Interviewer: What surface does the binder cover on this phage tail protein?

Designer: A mostly helical one, with an acidic stretch beside hydrophobic side chains, a basic patch, and the chain's end. All structures and outcomes here are computed, with binding judged from models of the complex rather than measured.

Interviewer: The target is: MKNLKAALLAPRAHVKAVEIFGTAVNLRRMTATELMDLEDAVEKLSEAGNGREASRLNVQIVLDCLVDDKGKPIPAGDLPTAEELMDTHDNATIIAAINLVKRHSIGTLEDAEKN

The starting 73-residue minibinder is: SERTERLARLLKKQYDNALEYLKENVGEERFEELKPILEEEKERVLKVIKKGVPGAYFFAELFSSDFIEKYLQ

This is the structural model for those sequences.
Amino acid sequence: MKNLKAALLAPRAHVKAVEIFGTAVNLRRMTATELMDLEDAVEKLSEAGNGREASRLNVQIVLDCLVDDKGKPIPAGDLPTAEELMDTHDNATIIAAINLVKRHSIGTLEDAEKN
Amino acid sequence: SERTERLARLLKKQYDNALEYLKENVGEERFEELKPILEEEKERVLKVIKKGVPGAYFFAELFSSDFIEKYLQ
Repeated sequence: MKNLKAALLAPRAHVKAVEIFGTAVNLRRMTATELMDLEDAVEKLSEAGNGREASRLNVQIVLDCLVDDKGKPIPAGDLPTAEELMDTHDNATIIAAINLVKRHSIGTLEDAEKN
Repeated sequence: SERTERLARLLKKQYDNALEYLKENVGEERFEELKPILEEEKERVLKVIKKGVPGAYFFAELFSSDFIEKYLQ
């Protein structure tokens, strides 16, 4: 008999091919915990006037969601840091990447309405 | 709740940003066509905020850019 715990914890890949920073990449979705933690942190930092740290967390989640063409994690040594990206790219480019990851993770408005 | 009110204010700000974008970037005929759709979409997001689903903050935060991408791209 198959281990039910392992079966329920087996990740389901919702991988989307997109272009960010001029580069074709694959994005996984944030887990529910990642999404809720990011929402809470960004809201609190914005309320506290710490927009720089809120931005860094948003960029970090983009990096955390990058996977290879098989949906597997990319080694950290093969990725830039969030700070390196923020030092390299203009704000509009950074925001576009962040928005793509967020849109992919939250799903459609239609689905949210059903819940 | 206080969170619902904060998110509704964020959504209102996003709605106003989208409305201003429309006024500056589309003609009068297209504006009159899109404005009621914008209001309908805002009400849908407000409903999601009131339900408290995960990601409600980002549905509000992304409202303007999502609308512009869907209807003007």

How do they meet?

Designer: The binder's first helix forms salt bridges with target Glu43, and its second lies against target Leu109 and Glu113. Its third runs from target Glu39 past Ile106 to Lys102 and Arg103. Each variant changes the binder and is compared with the baseline, the best design so far.

Interviewer: What does p.Phe58Trp do in the third helix?

Designer: It is a predicted loss. Phe58 nestles among target Leu35, Leu38, Glu39, Lys102 and Ile106. Tryptophan keeps most of these, reaches Val42 and hydrogen-bonds to Leu35's backbone, but binder residues 55 to 57 lose their backbone hydrogen bonds to Glu39. The larger ring probably displaces that segment.

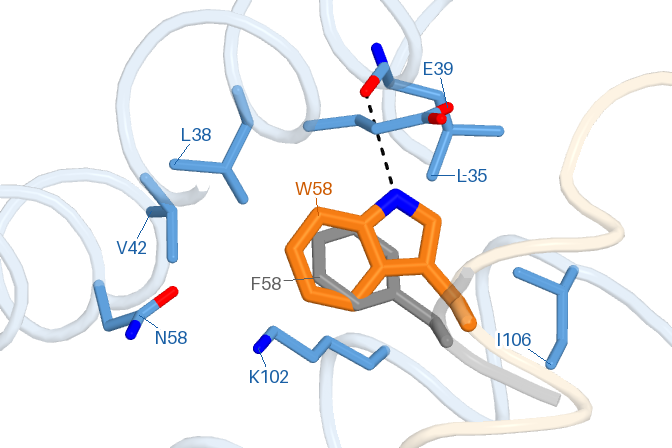
The p.Phe58Trp change near target Leu35, Glu39 and Val42, with the old side chain gray, the new one orange and target residues blue. Each close-up shows one of several predicted models, with close polar atoms joined by dashes; the text follows the consensus of the predictions, so the two can differ.

Interviewer: And p.Phe58Thr?

Designer: Predicted affinity decreases sharply, and no reliable bound arrangement emerges. A small, polar threonine presumably cannot fill the largely hydrophobic space phenylalanine occupies.

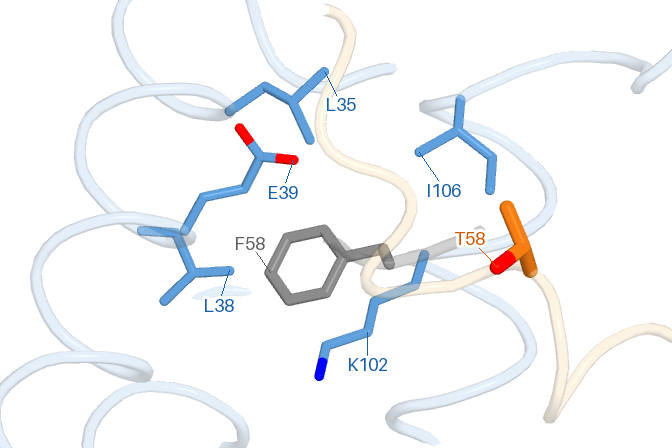
The p.Phe58Thr variant overlaid on the baseline pose, with target Leu35, Leu38 and Ile106.

Interviewer: What about p.Glu61Gln, along the same helix?

Designer: That is expected to reduce affinity. The salt bridge to target Lys102 becomes a neutral hydrogen bond. Binder Pro54 gains packing on target Met36, and binder Phe58 a backbone hydrogen bond to target Glu39, but these apparently don't make up for the lost charge pairing.

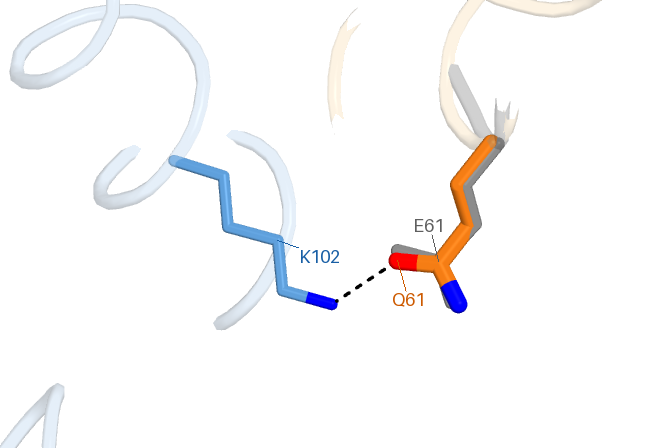
The p.Glu61Gln change beside target Lys102.

Interviewer: How does p.Leu10Phe fare in the first helix?

Designer: It is a predicted gain and becomes the baseline. Neither side chain touches the target consistently, so contacts don't explain it. The ring might improve the binder's own packing.

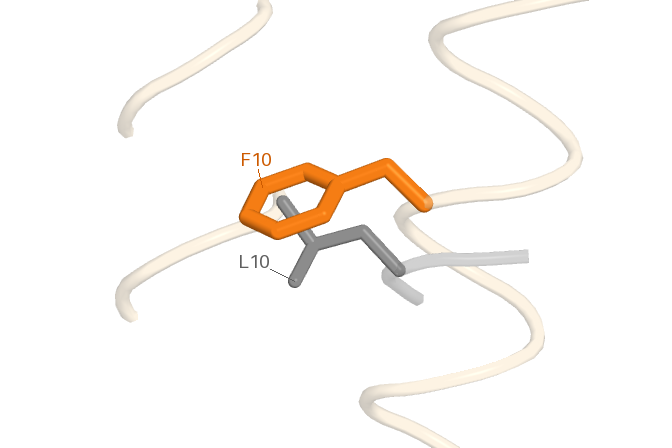
The p.Leu10Phe change, with no target residue near enough to show.

Interviewer: What happens with p.Pro54Glu, in the loop before the third helix?

Designer: It is predicted to be very damaging, leaving the binder's placement uncertain. Pro54 only grazes target Leu35, Met36 and Glu39. Its rigidity may shape the loop, and glutamate could also repel Glu39.

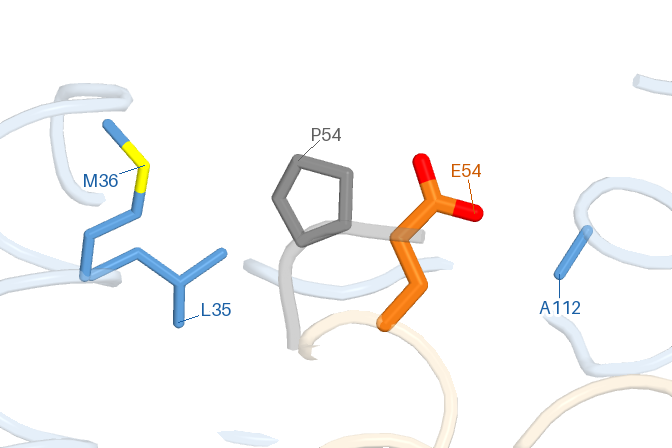
The p.Pro54Glu variant overlaid on the baseline pose, near target Leu35 and Met36.

Interviewer: And p.Leu46Lys, in the second helix?

Designer: A large predicted loss, with no dependable model of the complex. Leu46 has no lasting target contact, so the cause may be internal, with a charge disturbing the packing between the binder's helices.

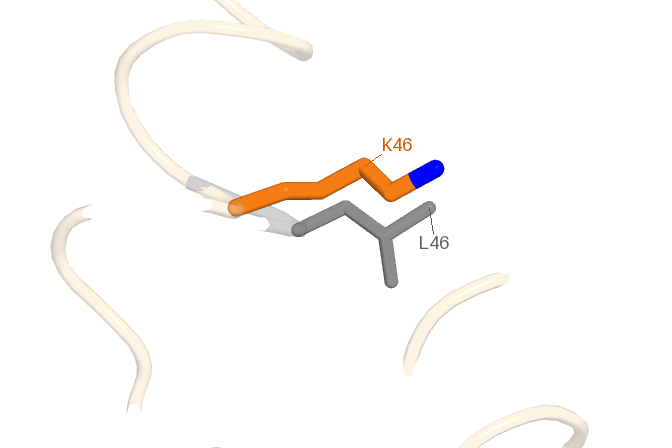
The p.Leu46Lys variant overlaid on the baseline pose, with no target residue nearby.

Interviewer: Back at position 58, what of p.Phe58Ile?

Designer: It is predicted to diminish binding greatly, and the docking becomes uncertain. Hydrophobicity alone seems insufficient. Taken with threonine and tryptophan, this suggests the space between target Leu35 and Ile106 suits phenylalanine's size and flat shape.

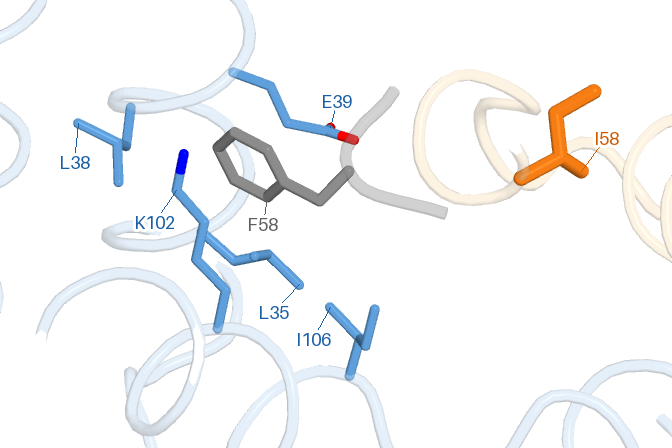
The p.Phe58Ile variant overlaid on the baseline pose, with target Leu35, Leu38 and Ile106.

Interviewer: What does p.Leu62Ile give, a helical turn further on?

Designer: Predicted affinity decreases steeply, without a trustworthy bound structure. Leu62 rests against target Asn99, Lys102 and Arg103. Isoleucine is the same size but branches nearer the backbone, which may suit both the helix and that surface less well.

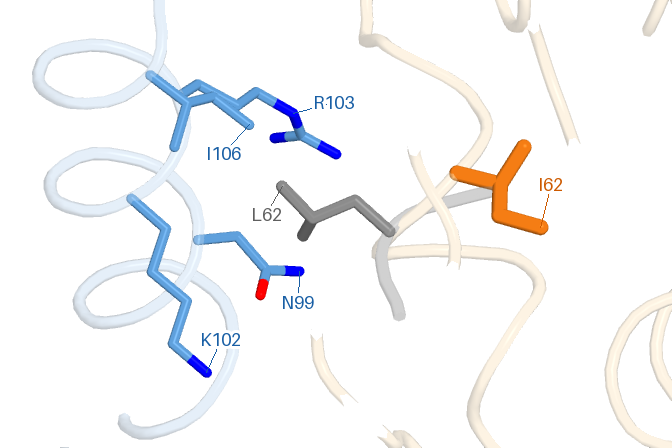
The p.Leu62Ile variant overlaid on the baseline pose, with target Asn99, Lys102 and Arg103.

Interviewer: And p.Leu72Val, in the binder's tail?

Designer: It is expected to reduce affinity substantially, and no convincing complex appears. Neither residue holds a contact with the target, so the interface offers no explanation.

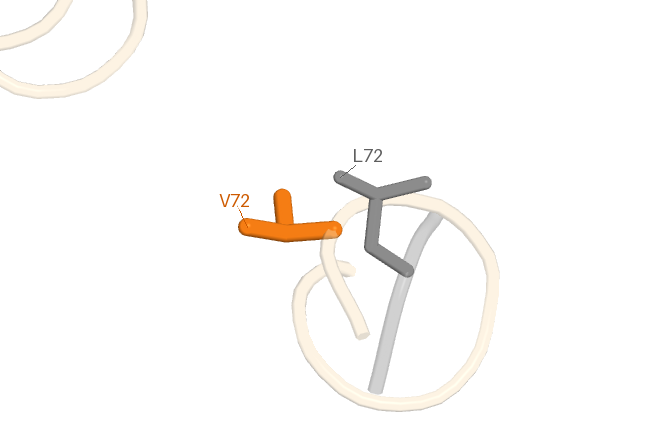
The p.Leu72Val change, with no target residue within range.

Interviewer: How about p.Phe59Val, in the third helix?

Designer: The predicted loss is large. Phe59 lies across target Ile106, Thr108, Leu109 and Ala112, whereas valine merely brushes Ile106, Leu109 and Ala112. It is probably too short to cover this hydrophobic patch.

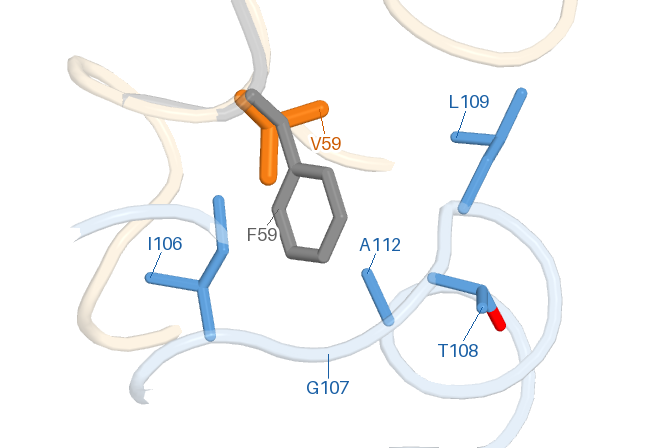
The p.Phe59Val change facing target Ile106, Leu109 and Ala112.

Interviewer: What comes of p.Arg44Val, in the second helix?

Designer: It is predicted to be highly damaging, with the binding mode unresolved. Arg44 leans on target Leu109 and Glu113 and forms a salt bridge with the latter. Valine has neither the reach nor the charge, a likely cause.

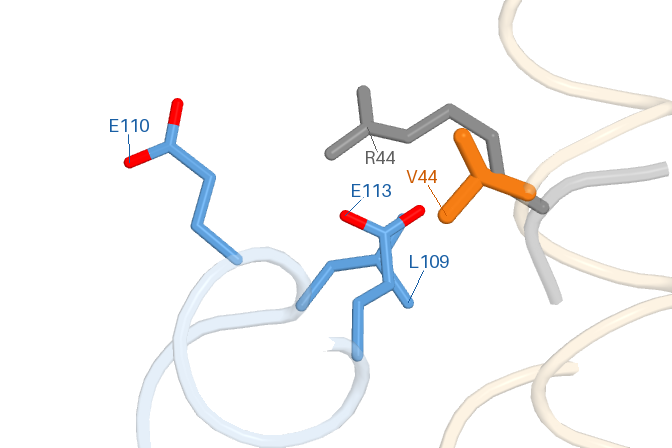
The p.Arg44Val variant overlaid on the baseline pose, with target Leu109, Glu110 and Glu113.

Interviewer: And p.Ala56Ser, where the third helix begins?

Designer: That is predicted to be tolerated, about level with the baseline, which stays. Ala56's backbone hydrogen-bonds to target Glu39, while serine only skims that residue. Both are small, which may be why little changes overall.

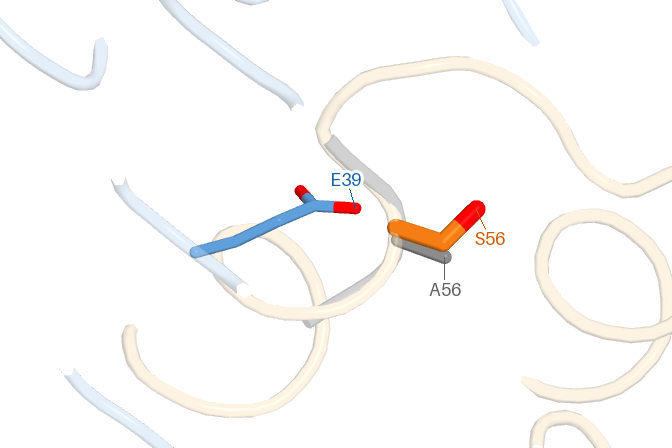
The p.Ala56Ser change beside target Glu39.

Interviewer: What about p.Ser65Gln, later in that helix?

Designer: Predicted affinity decreases markedly, and the binder cannot be placed with confidence. Ser65 hydrogen-bonds to target Arg103. Glutamine can form hydrogen bonds too, but may be too long for the gap.

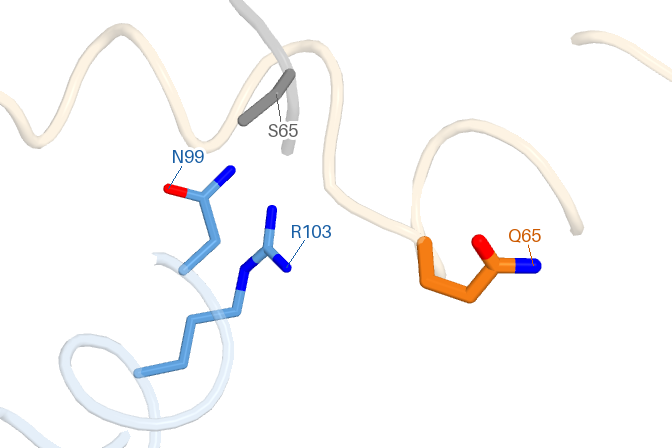
The p.Ser65Gln variant overlaid on the baseline pose, with target Asn99 and Arg103.

Interviewer: How does p.Leu62Lys do?

Designer: It is predicted to diminish binding severely. Leucine's packing shrinks to a faint touch on target Asn99. Binder Ser65 and Asp66 let go of target Arg103, and binder Ala56 of target Glu39. Target Lys102 and Arg103 probably repel the new charge, though the isoleucine result suggests shape matters too.

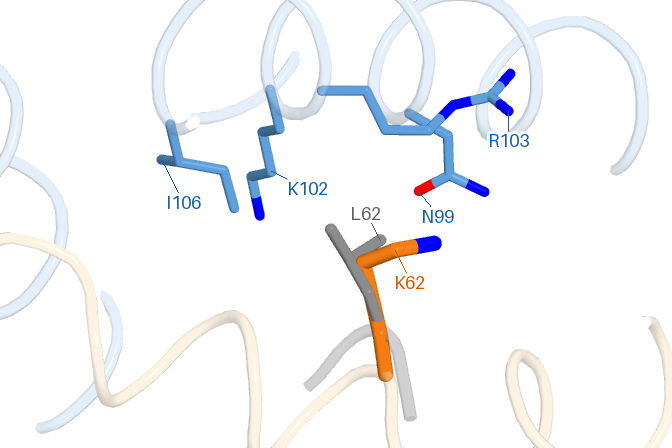
The p.Leu62Lys change near target Asn99, Lys102 and Arg103.

Interviewer: And p.Arg44Tyr?

Designer: This is a large predicted loss. Tyrosine keeps the packing on target Leu109 and Glu113, but the salt bridge becomes a hydrogen bond. Binder Lys47 pairs with Glu113 instead, while binder Tyr57 loses target Glu43 and binder Glu69 loses target Arg103. As with valine, removing this positive charge appears costly.

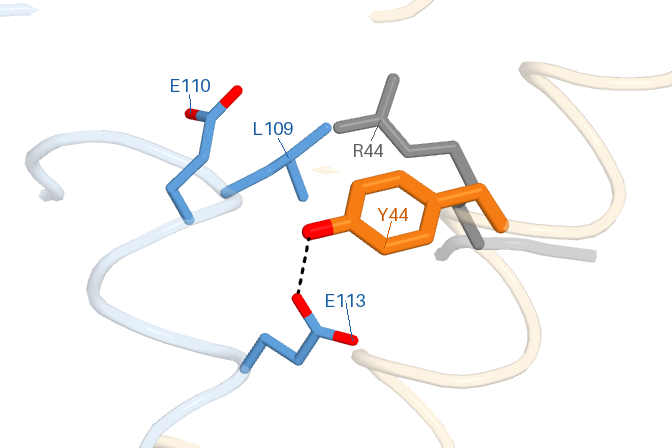
The p.Arg44Tyr change beside target Leu109, Glu110 and Glu113.

Interviewer: What does p.Glu41Asp do in the second helix?

Designer: It is expected to reduce affinity greatly, yielding no reliable complex. Glu41 hardly meets target Leu109, so contacts explain little. Aspartate's weaker preference for helices may contribute.

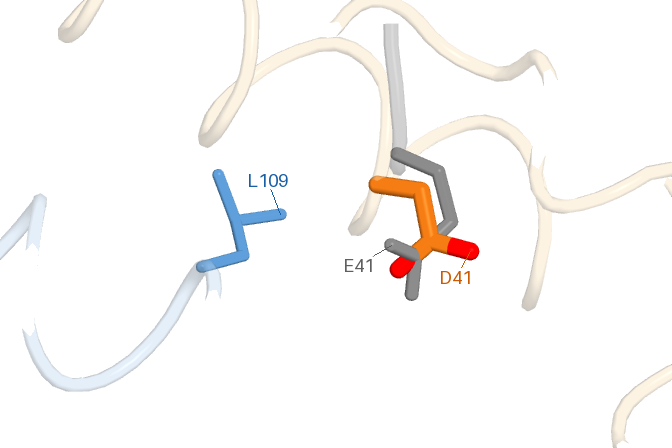
The p.Glu41Asp variant overlaid on the baseline pose, near target Leu109.

Interviewer: And p.Tyr57Leu, in the third helix?

Designer: It is predicted to boost binding greatly and becomes the baseline. Tyr57 presses on target Glu39, Val42 and Glu43. Leucine keeps only Glu39, including the backbone hydrogen bond. Binder Arg3 now packs against target Met36 and Asp40 and hydrogen-bonds to Met36's backbone, so the smaller side chain may let the first helix settle closer. That seemingly outweighs binder Phe58 losing target Ile106, and binder Ser65 and Glu69 losing target Arg103.

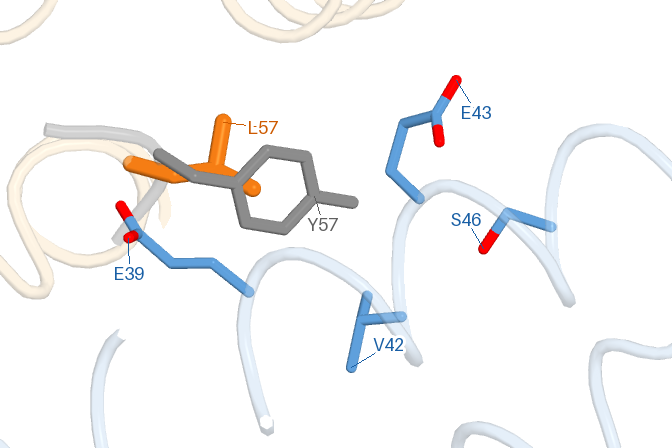
The p.Tyr57Leu change with target Glu39, Val42, Glu43 and Ser46.

Interviewer: Which design is best overall?

Designer: The one with p.Leu10Phe + p.Tyr57Leu, a large predicted gain over the start, with a confidently modelled interface. Its sequence is: SERTERLARFLKKQYDNALEYLKENVGEERFEELKPILEEEKERVLKVIKKGVPGALFFAELFSSDFIEKYLQ

Here binder Phe10 does reach the target, packing against Glu43, Ser46 and Glu47.

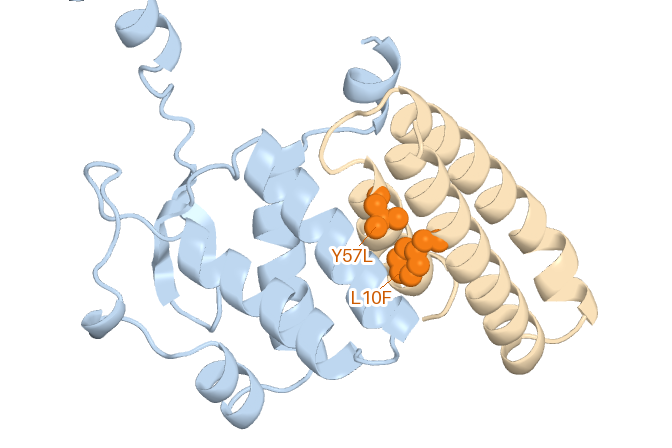
The final complex, with the target pale blue, the binder pale orange and the changed side chains as orange spheres.

Interviewer: So what does this target want from a binder?

Designer: The predictions favor a hydrophobic center on the binder's third helix: Phe58 against target Leu35 and Leu38, Phe59 over target Ile106 and Leu109, and Leu62 beside target Lys102 and Arg103. The backbone of binder residues 55 to 57 holds target Glu39, with proline favored at 54, a small residue at 56, and leucine over tyrosine at 57.

Complementary charges surround that center. Binder Arg44 pairs with target Glu110 and Glu113, Glu61 with target Lys102, and Asp66 with target Arg103. The first helix offers Phe10 along with Arg3, Arg6 and Lys13 to the target's acidic stretch, though those three charges are not tested individually.

The predictions argue against resizing or reshaping binder residues 58, 59 and 62, neutralizing 44 or 61, placing a positive charge at 62, or lengthening Ser65. They also favor keeping binder Glu41, Leu46 and Leu72, where the changes tried bring large predicted losses despite little or no target contact.